The target was a hemerythrin-like domain-containing protein from Rhodospirillales.

Target sequence: MIEINFPPLDSDHRFLMAMLDELARAAREGADANLLEDQSLEVTASLESHFAKEERMLEECLDAKRGQHMARHAELLDSMSAMNGAVLSALGPVGAYERVMSFANELALEVAAFDLEAAPGILALQKS

Starting nanobody, numbered sequentially along the chain: EVQLVESGGGLVQAGGSLRLSCVASGIDKSHRRQAWYRQPPGNERDWVATIYHKIHFYADSVKGRFTVSRDNAKNTLYLQMNSLEPEDTATYYCWDHRGEIWGQGTLVTVSS

Predicted complex (target, then binder):
Amino acid sequence: MIEINFPPLDSDHRFLMAMLDELARAAREGADANLLEDQSLEVTASLESHFAKEERMLEECLDAKRGQHMARHAELLDSMSAMNGAVLSALGPVGAYERVMSFANELALEVAAFDLEAAPGILALQKS
Amino acid sequence: EVQLVESGGGLVQAGGSLRLSCVASGIDKSHRRQAWYRQPPGNERDWVATIYHKIHFYADSVKGRFTVSRDNAKNTLYLQMNSLEPEDTATYYCWDHRGEIWGQGTLVTVSS
């Protein structure tokens, strides 16, 4: 079994935000539904991988709020998956832009909550 | 189905440079999140660099020395490695995030 050392969580967060900015810009510029679908799939795959890493860390440190974080992750994944190319195209450029940016704000709130609530316990576990 | 083939590895003296390539097939008109990883002999596979569109991030150990880039027309991911050190010796793999697929790897050996 090959063990893999993934990017730091901070790098993931910055990458995810940049990917969402690119999706919002493509939507605002009137990209077709196929391009929006393709970009949406990339964001979804990235978000799934990121949350899987966080959830494994929450379980390893037995974080007291891990259930709340996992529930927020599931809600965010559902919301991201709903922003498929057909939905974004139907909303039009401004509506799609606003939908993507609204999601980005919700993700940023979970990132901040994770940093305040879980990161100290995770860092302490990794040092042991 | 996505397939990745790395090339460009070889033996190089410390301080030298190499350019790795990763040719992808089965990807059509997509902006893909792709990455380079490396596996030193007998060790874990470590993240090196990630690229999506014009966005890229690097592991601290390679910042300033390695540059990741992508030629979308050729479906090819590149890793330009400069100022190579013996510690950079590893098999280098490219990774496609959405496909969850690795290449076969290309060996880079940096001699002192």
């Amino acid at each position: 079994m090959i063990e893999i050392n993934f990017p730091p969580l901070d790098s993931d967060h910055r990458f995810l935000m940049a990917m969402l900015d690119e999706l919002a810009r493509a939507a605002r510029e009137g990209a077709d539904a196929n391009l929006l679908e393709d970009q949406s799939l990339e964001v979804t795959a990235s978000l799934e991988s990121h949350f899987a890493k966080e959830e494994r860390m929450l379980e390893e440190c037995l974080d007291a709020k891990r259930g709340q974080h996992m529930a927020r992750h599931a809600e965010l994944l559902d919301s991201m998956s709903a922003m498929n190319g057909a939905v974004l195209s139907a909303l039009g450029p401004v509506g799609a832009y606003e939908r993507v940016m609204s999601f980005a704000n919700e993700l940023a709130l979970e990132v901040a909550a994770f940093d305040l609530e879980a990161a100290p316990g995770i860092l302490a576990l990794q040092k042991s | 189905e996505v397939q990745l083939v790395e090339s460009g590895g070889g033996l190089v003296q410390a301080g030298g440079s190499l350019r790795l390539s990763c040719v992808a097939s089965g990807i059509d008109k997509s902006h893909r999140r792709q990455a380079w990883y490396r596996q030193p002999p007998g060790n874990e596979r470590d993240w090196v660099a990630t690229i999506y569109h014009k966005i890229h991030f690097y592991a601290d150990s390679v910042k300033g020395r390695f540059t990741v880039s992508r030629d979308n027309a050729k479906n090819t991911l590149y890793l330009q490695m400069n100022s190579l050190e013996p510690e950079d010796t590893a098999t280098y793999y490219c990774w496609d995030h959405r496909g969850e697929i690795w290449g076969q790897g290309t060996l880079v050996t940096v001699s002192s």

Every structure and binding outcome described here was computed, not measured.

## Design 1: I55A

I55A in CDR2 was predicted to be harmful. The isoleucine had rested against F15 and A18 on a target helix, and with alanine no reliable binding pose emerged. A methyl group was probably too small to cover this hydrophobic patch. The starting design remained the reference.

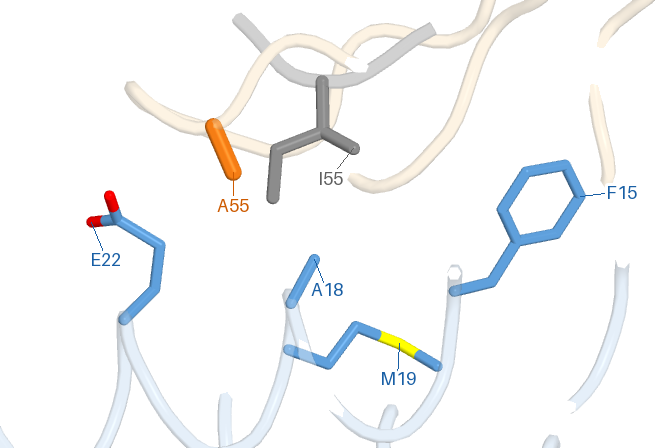
I55A near target F15, A18, M19 and E22, with the old side chain gray, the new one orange and target residues blue. These views use one predicted model apiece and draw its polar contacts as dashes; some don't hold up in repeat predictions, and the text doesn't count them.

## Design 2: K29S

K29S in CDR1 brought a large predicted gain and became the reference. Neither lysine nor serine touched the target consistently, so the effect was presumably indirect, perhaps through loop shape. Binder S30 and H31 lost hydrogen bonds to target D38, while H31 reached target L35, and binder H53 and H97 gained hydrogen bonds to target Q39 and S49, respectively.

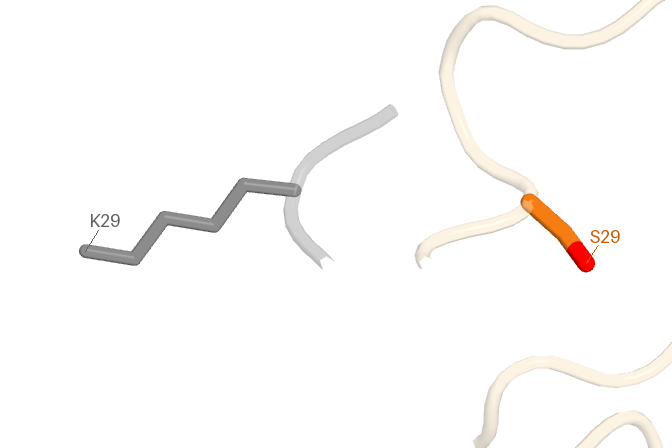
K29S, with the old binder overlaid on the new pose and no target residue close enough to draw.

## Design 3: Y52K and F57T

With Y52K and F57T in CDR2, predicted affinity decreased sharply, and no dependable pose remained. Y52 had lain against target M19 and E42, and F57 against target R14 and F15. Removing both rings plausibly cost too much packing, though their shares could not be separated.

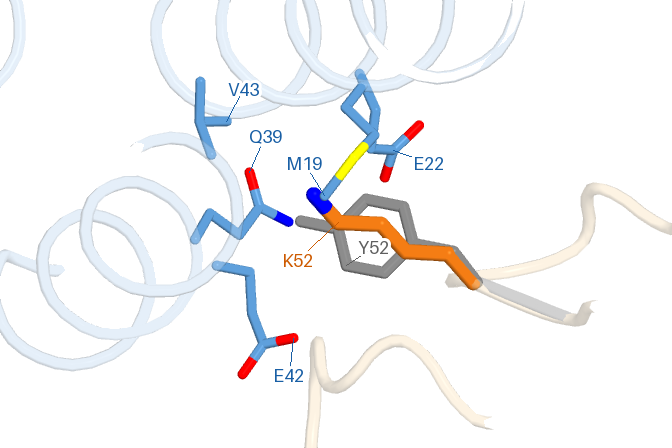
Y52K overlaid on the earlier pose, near target M19, E22, Q39 and E42.

## Design 4: F57I

F57I alone gave a predicted loss. Isoleucine kept the contact with target F15 but not R14, and binder R33 lost its salt bridge to target D12. Hydrophobicity by itself was evidently insufficient here; the branched side chain may have fitted poorly.

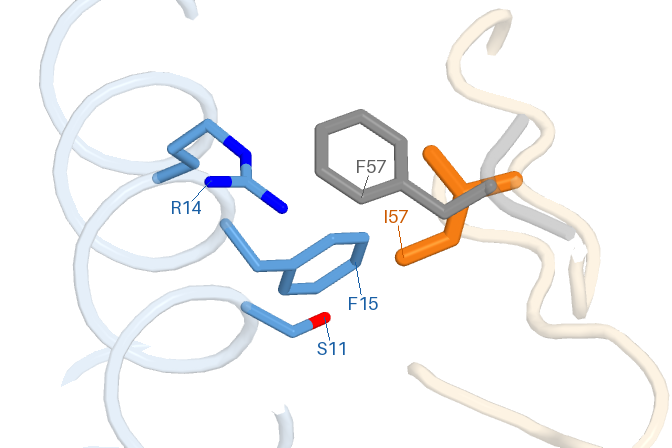
F57I beside target S11, R14 and F15.

## Design 5: R33S

R33S in CDR1 was predicted to be harmless, leaving the reference in place. Arginine had formed a salt bridge with target D12, hydrogen-bonded to S46 and leaned on F15 and M19. Serine retained only the backbone hydrogen bond to target E42, suggesting that the arginine's many contacts offered little net benefit.

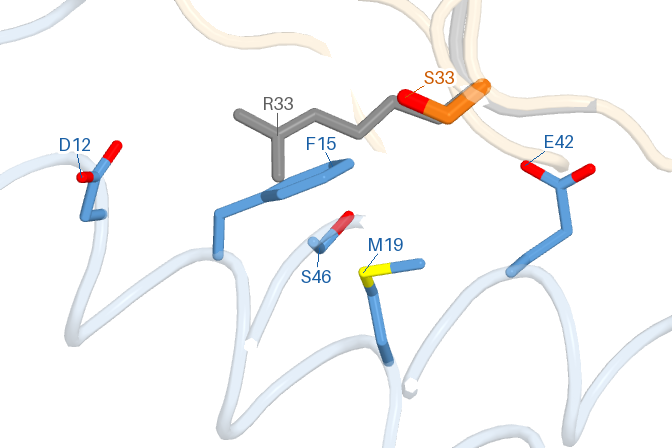
R33S among target D12, F15, M19, E42 and S46.

## Design 6: R32A and I55L

Combining R32A in CDR1 with I55L produced a large predicted loss. Binder R32 had paired with target E42, and I55 had touched target A18; the variant had no trustworthy pose. That salt bridge had also vanished harmlessly in design 5, so its removal was an unconvincing explanation.

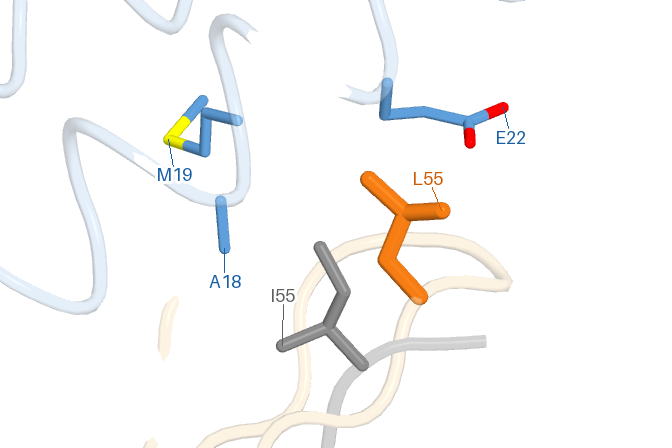
I55L near target A18, M19 and E22.

## Design 7: H97F

H97F in CDR3 was predicted to be very harmful, and the complex could not be modelled reliably. Histidine had sat against target A45 and S46 and hydrogen-bonded to S49. A larger ring unable to make that bond probably suited this small, partly polar surface badly.

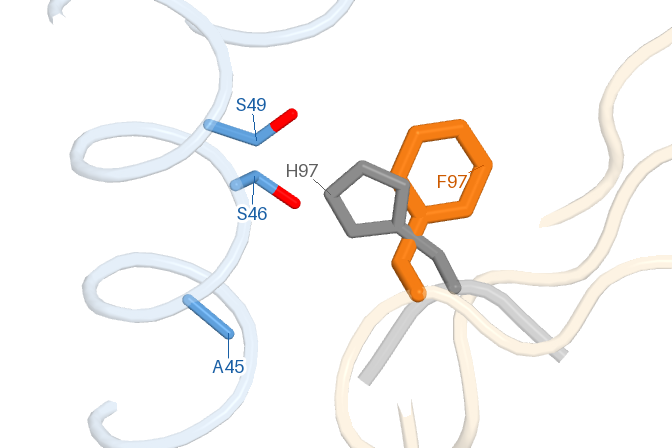
H97F facing target A45, S46 and S49.

## Design 8: H97Q

Predicted affinity increased with H97Q, which was carried into the reference. Glutamine only grazed target A45, S46 and S49, and the histidine's hydrogen bond disappeared. The contacts did not explain the gain, although a flexible polar side chain may have been easier to accommodate than a ring.

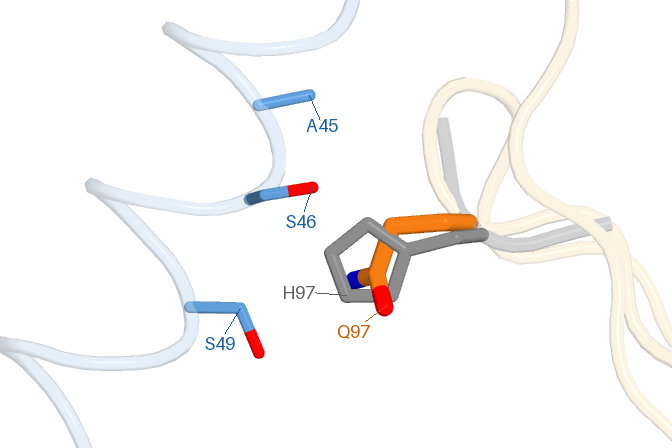
H97Q facing target A45, S46 and S49.

## Design 9: T50V and R98N

T50V in CDR2 with R98N in CDR3 caused a steep predicted loss, with no credible pose. T50 had touched target F15, while R98 had stretched along target L41, E42 and A45, forming a salt bridge with E42. Asparagine lacks that reach and charge, but valine also removed a hydroxyl, and neither substitution was tested alone.

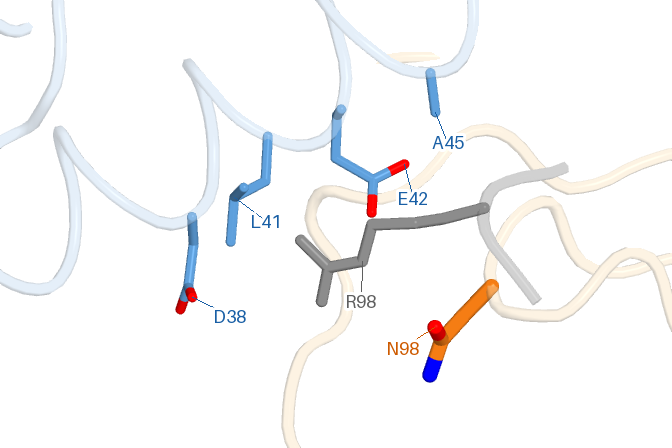
R98N overlaid on the earlier pose, near target D38, L41, E42 and A45.

## Design 10: R33K and F57E

R33K with F57E left predicted affinity essentially unchanged, and neither was kept. Lysine still covered target F15 and M19 but lost D12 and S46. Glutamate preserved contact with target F15, hydrogen-bonded to S11 and formed a salt bridge with R14. Polar interactions may thus have compensated for the missing ring.

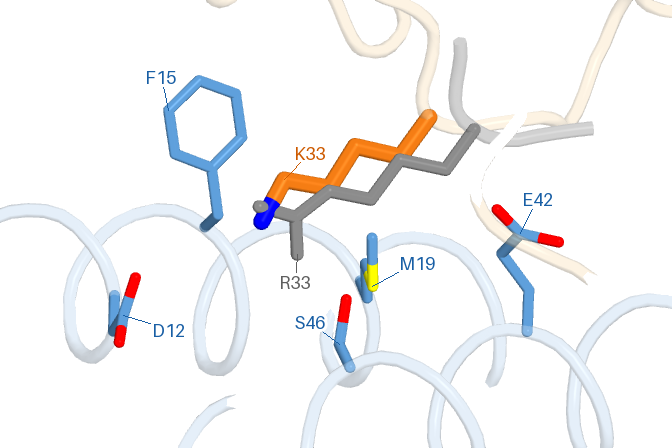
R33K among target D12, F15, M19, E42 and S46.

## Design 11: H31R

H31R in CDR1 was predicted to be neutral and was not retained. Arginine preserved the histidine's contact with target L35 and added a salt bridge to D38. Such a pair may barely repay the cost of shedding water.

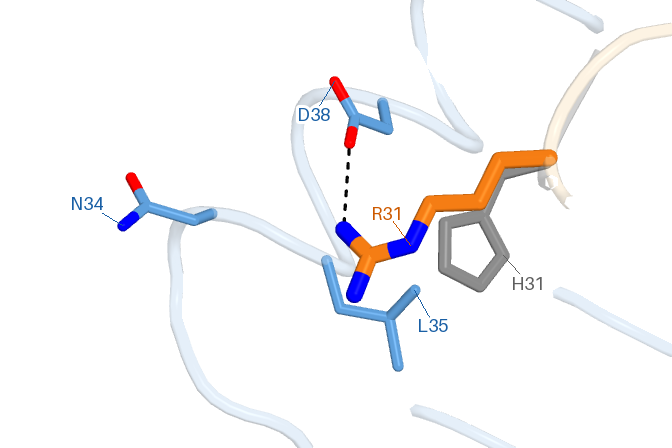
H31R near target N34, L35 and D38.

## Design 12: R33L and F57D

Together, R33L and F57D were predicted to be helpful, and both entered the reference. Leucine gave up the arginine's bonds to target D12 and S46 but kept F15, M19 and the backbone bond to E42. Aspartate lost the ring's contact with target R14, stayed against F15 and hydrogen-bonded to S11. Binder Q97 also gained a hydrogen bond to target S46. A nonpolar residue on the hydrophobic patch and a polar one at its edge made chemical sense, but neither could be credited individually.

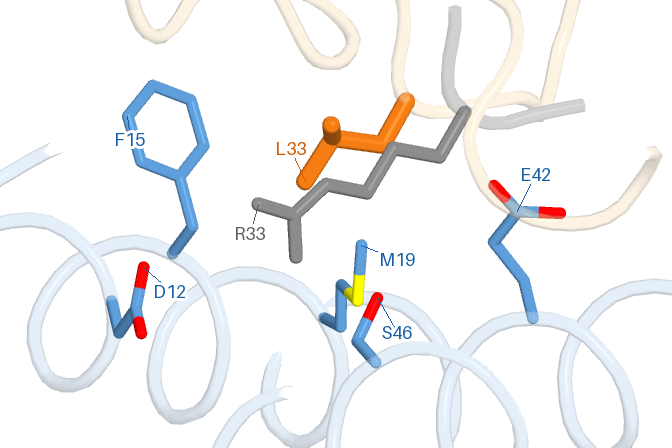
R33L among target D12, F15, M19, E42 and S46.

## Design 13: H53I

H53I in CDR2 made little predicted difference, so the reference stood. Isoleucine touched target E22, as histidine had, and also Q39. The imidazole apparently supplied nothing essential.

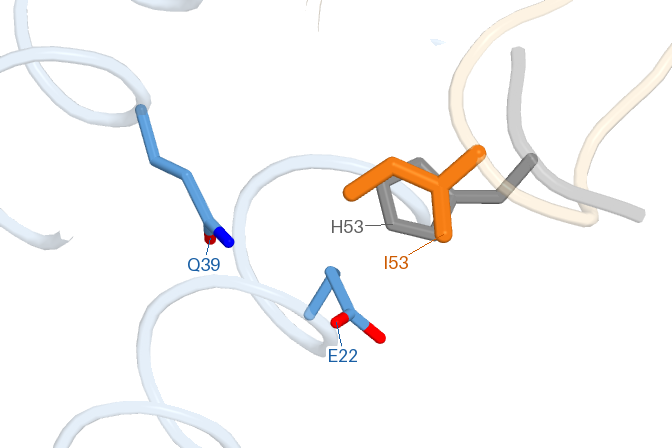
H53I beside target E22 and Q39.

## Design 14: Y52V

Y52V decreased predicted affinity. Valine still met target F15 and M19 but fell short of E22, and binder L33 lost target M19. The tyrosine's size probably helped fill this region, consistent with design 3.

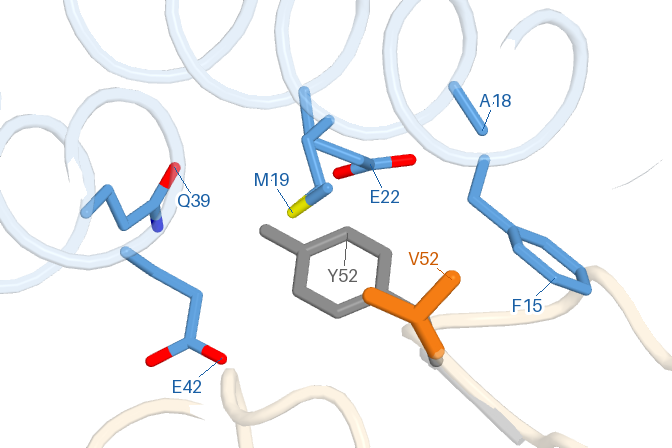
Y52V near target F15, M19, E22 and E42.

## Design 15: H31N and H56I

A predicted loss followed H31N combined with H56I in CDR2. Asparagine traded the histidine's packing on target L35 and Q39, and its hydrogen bond to Q39, for a bond to D38. Binder position 56 only brushed target F15 either way, while framework Y37 lost target I4 and F6. Reduced packing was a plausible cause, but could not be assigned to one substitution.

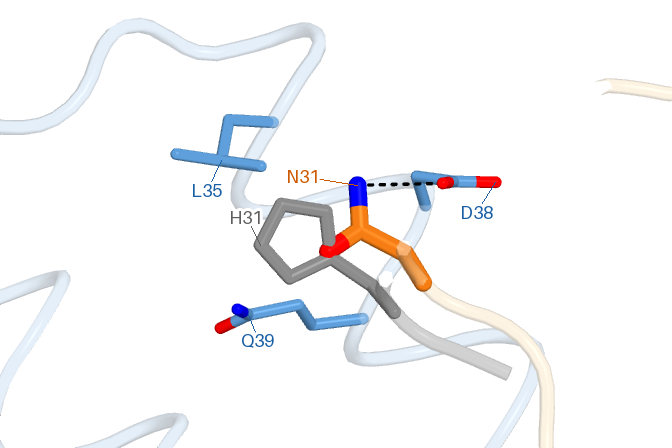
H31N near target L35, D38 and Q39.

## Design 16: R32P and D57P

R32P with D57P was predicted to be severely harmful, yielding no reliable pose. R32 had touched target E42, and D57 had engaged target S11 and F15. Proline restricts the backbone and removes its amide hydrogen, so either loop might have been distorted.

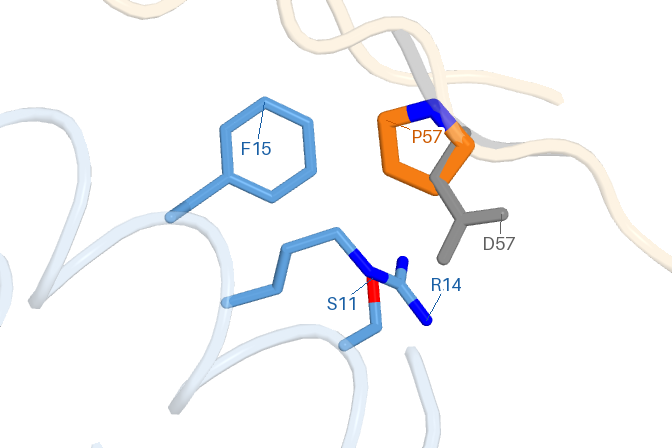
D57P overlaid on the earlier pose, near target S11, R14 and F15.

## Design 17: I55L

On its own, I55L was predicted to be harmless, though it was not adopted. Leucine rested on target F15 just as isoleucine had. This pointed toward R32A as the problem in design 6, although the reference had since changed.

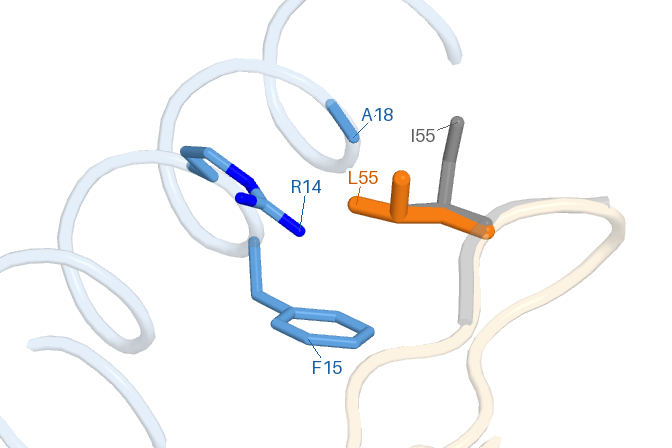
I55L near target R14, F15 and A18.

## Design 18: I55G

Predicted affinity fell steeply with I55G, and no convincing pose was found. Glycine removed the side chain that had covered target F15 and may have loosened CDR2, echoing the alanine result.

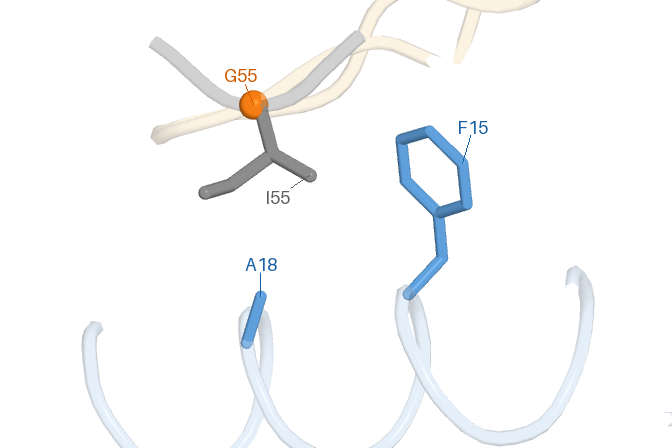
I55G overlaid on the earlier pose, near target F15 and A18.

## Design 19: I55F

I55F brought no appreciable predicted change and was not kept. The ring contacted target A18 in place of F15. Across the variants, hydrophobic bulk seemed to matter more here than exact shape.

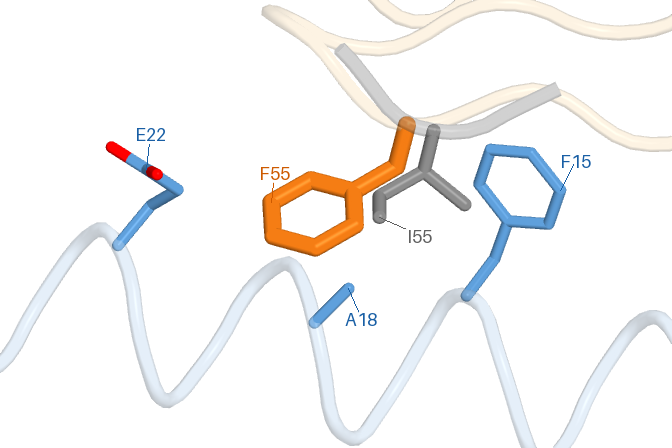
I55F near target F15, A18 and E22.

## What the predictions favor

Design 12 was the best overall, carrying K29S, R33L, F57D and H97Q, with a confidently modelled interface and a large predicted gain over the start.

Final sequence: EVQLVESGGGLVQAGGSLRLSCVASGIDSSHRLQAWYRQPPGNERDWVATIYHKIHDYADSVKGRFTVSRDNAKNTLYLQMNSLEPEDTATYYCWDQRGEIWGQGTLVTVSS

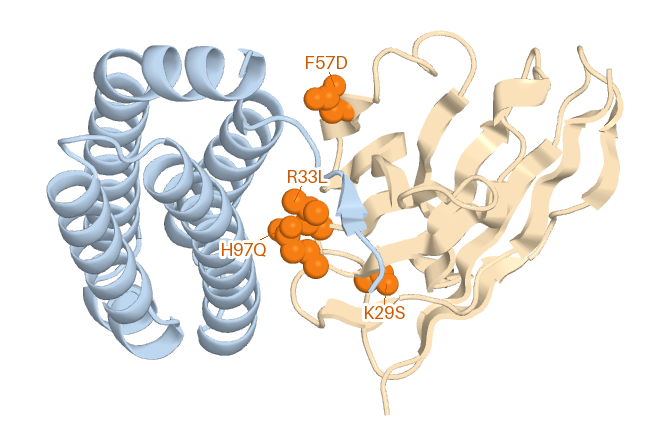
The final complex, with the target pale blue, the binder pale orange and side chains differing from the start as orange spheres.

The predictions favored covering target F15 and M19, which binder L33, T50, Y52 and I55 did between them. Position 52 did better with tyrosine than valine, and 55 needed a sizeable hydrophobic side chain, whereas 33 was permissive. At the patch's edge, an acidic residue at 57 could hydrogen-bond to target S11, although this was only tested alongside changes at 33.

On the target helix bearing D38 to S46, the preferred arrangement placed binder H31 by target L35 and Q39, the long, positive R98 across target D38 and E42, and the polar Q97 by target S46. Serine was strongly favored over lysine at binder position 29, despite making no steady contact. Framework Y37, E44 to W47 and W102 held the target's I2 to P8 segment through packing and strand-like hydrogen bonds, but were never varied.

The predictions argued against alanine or glycine at binder position 55, isoleucine at 57 and phenylalanine at 97. Replacing R32, T50 or R98, or introducing prolines, looked risky, though only on evidence from paired substitutions. Added salt bridges brought no clear predicted gain.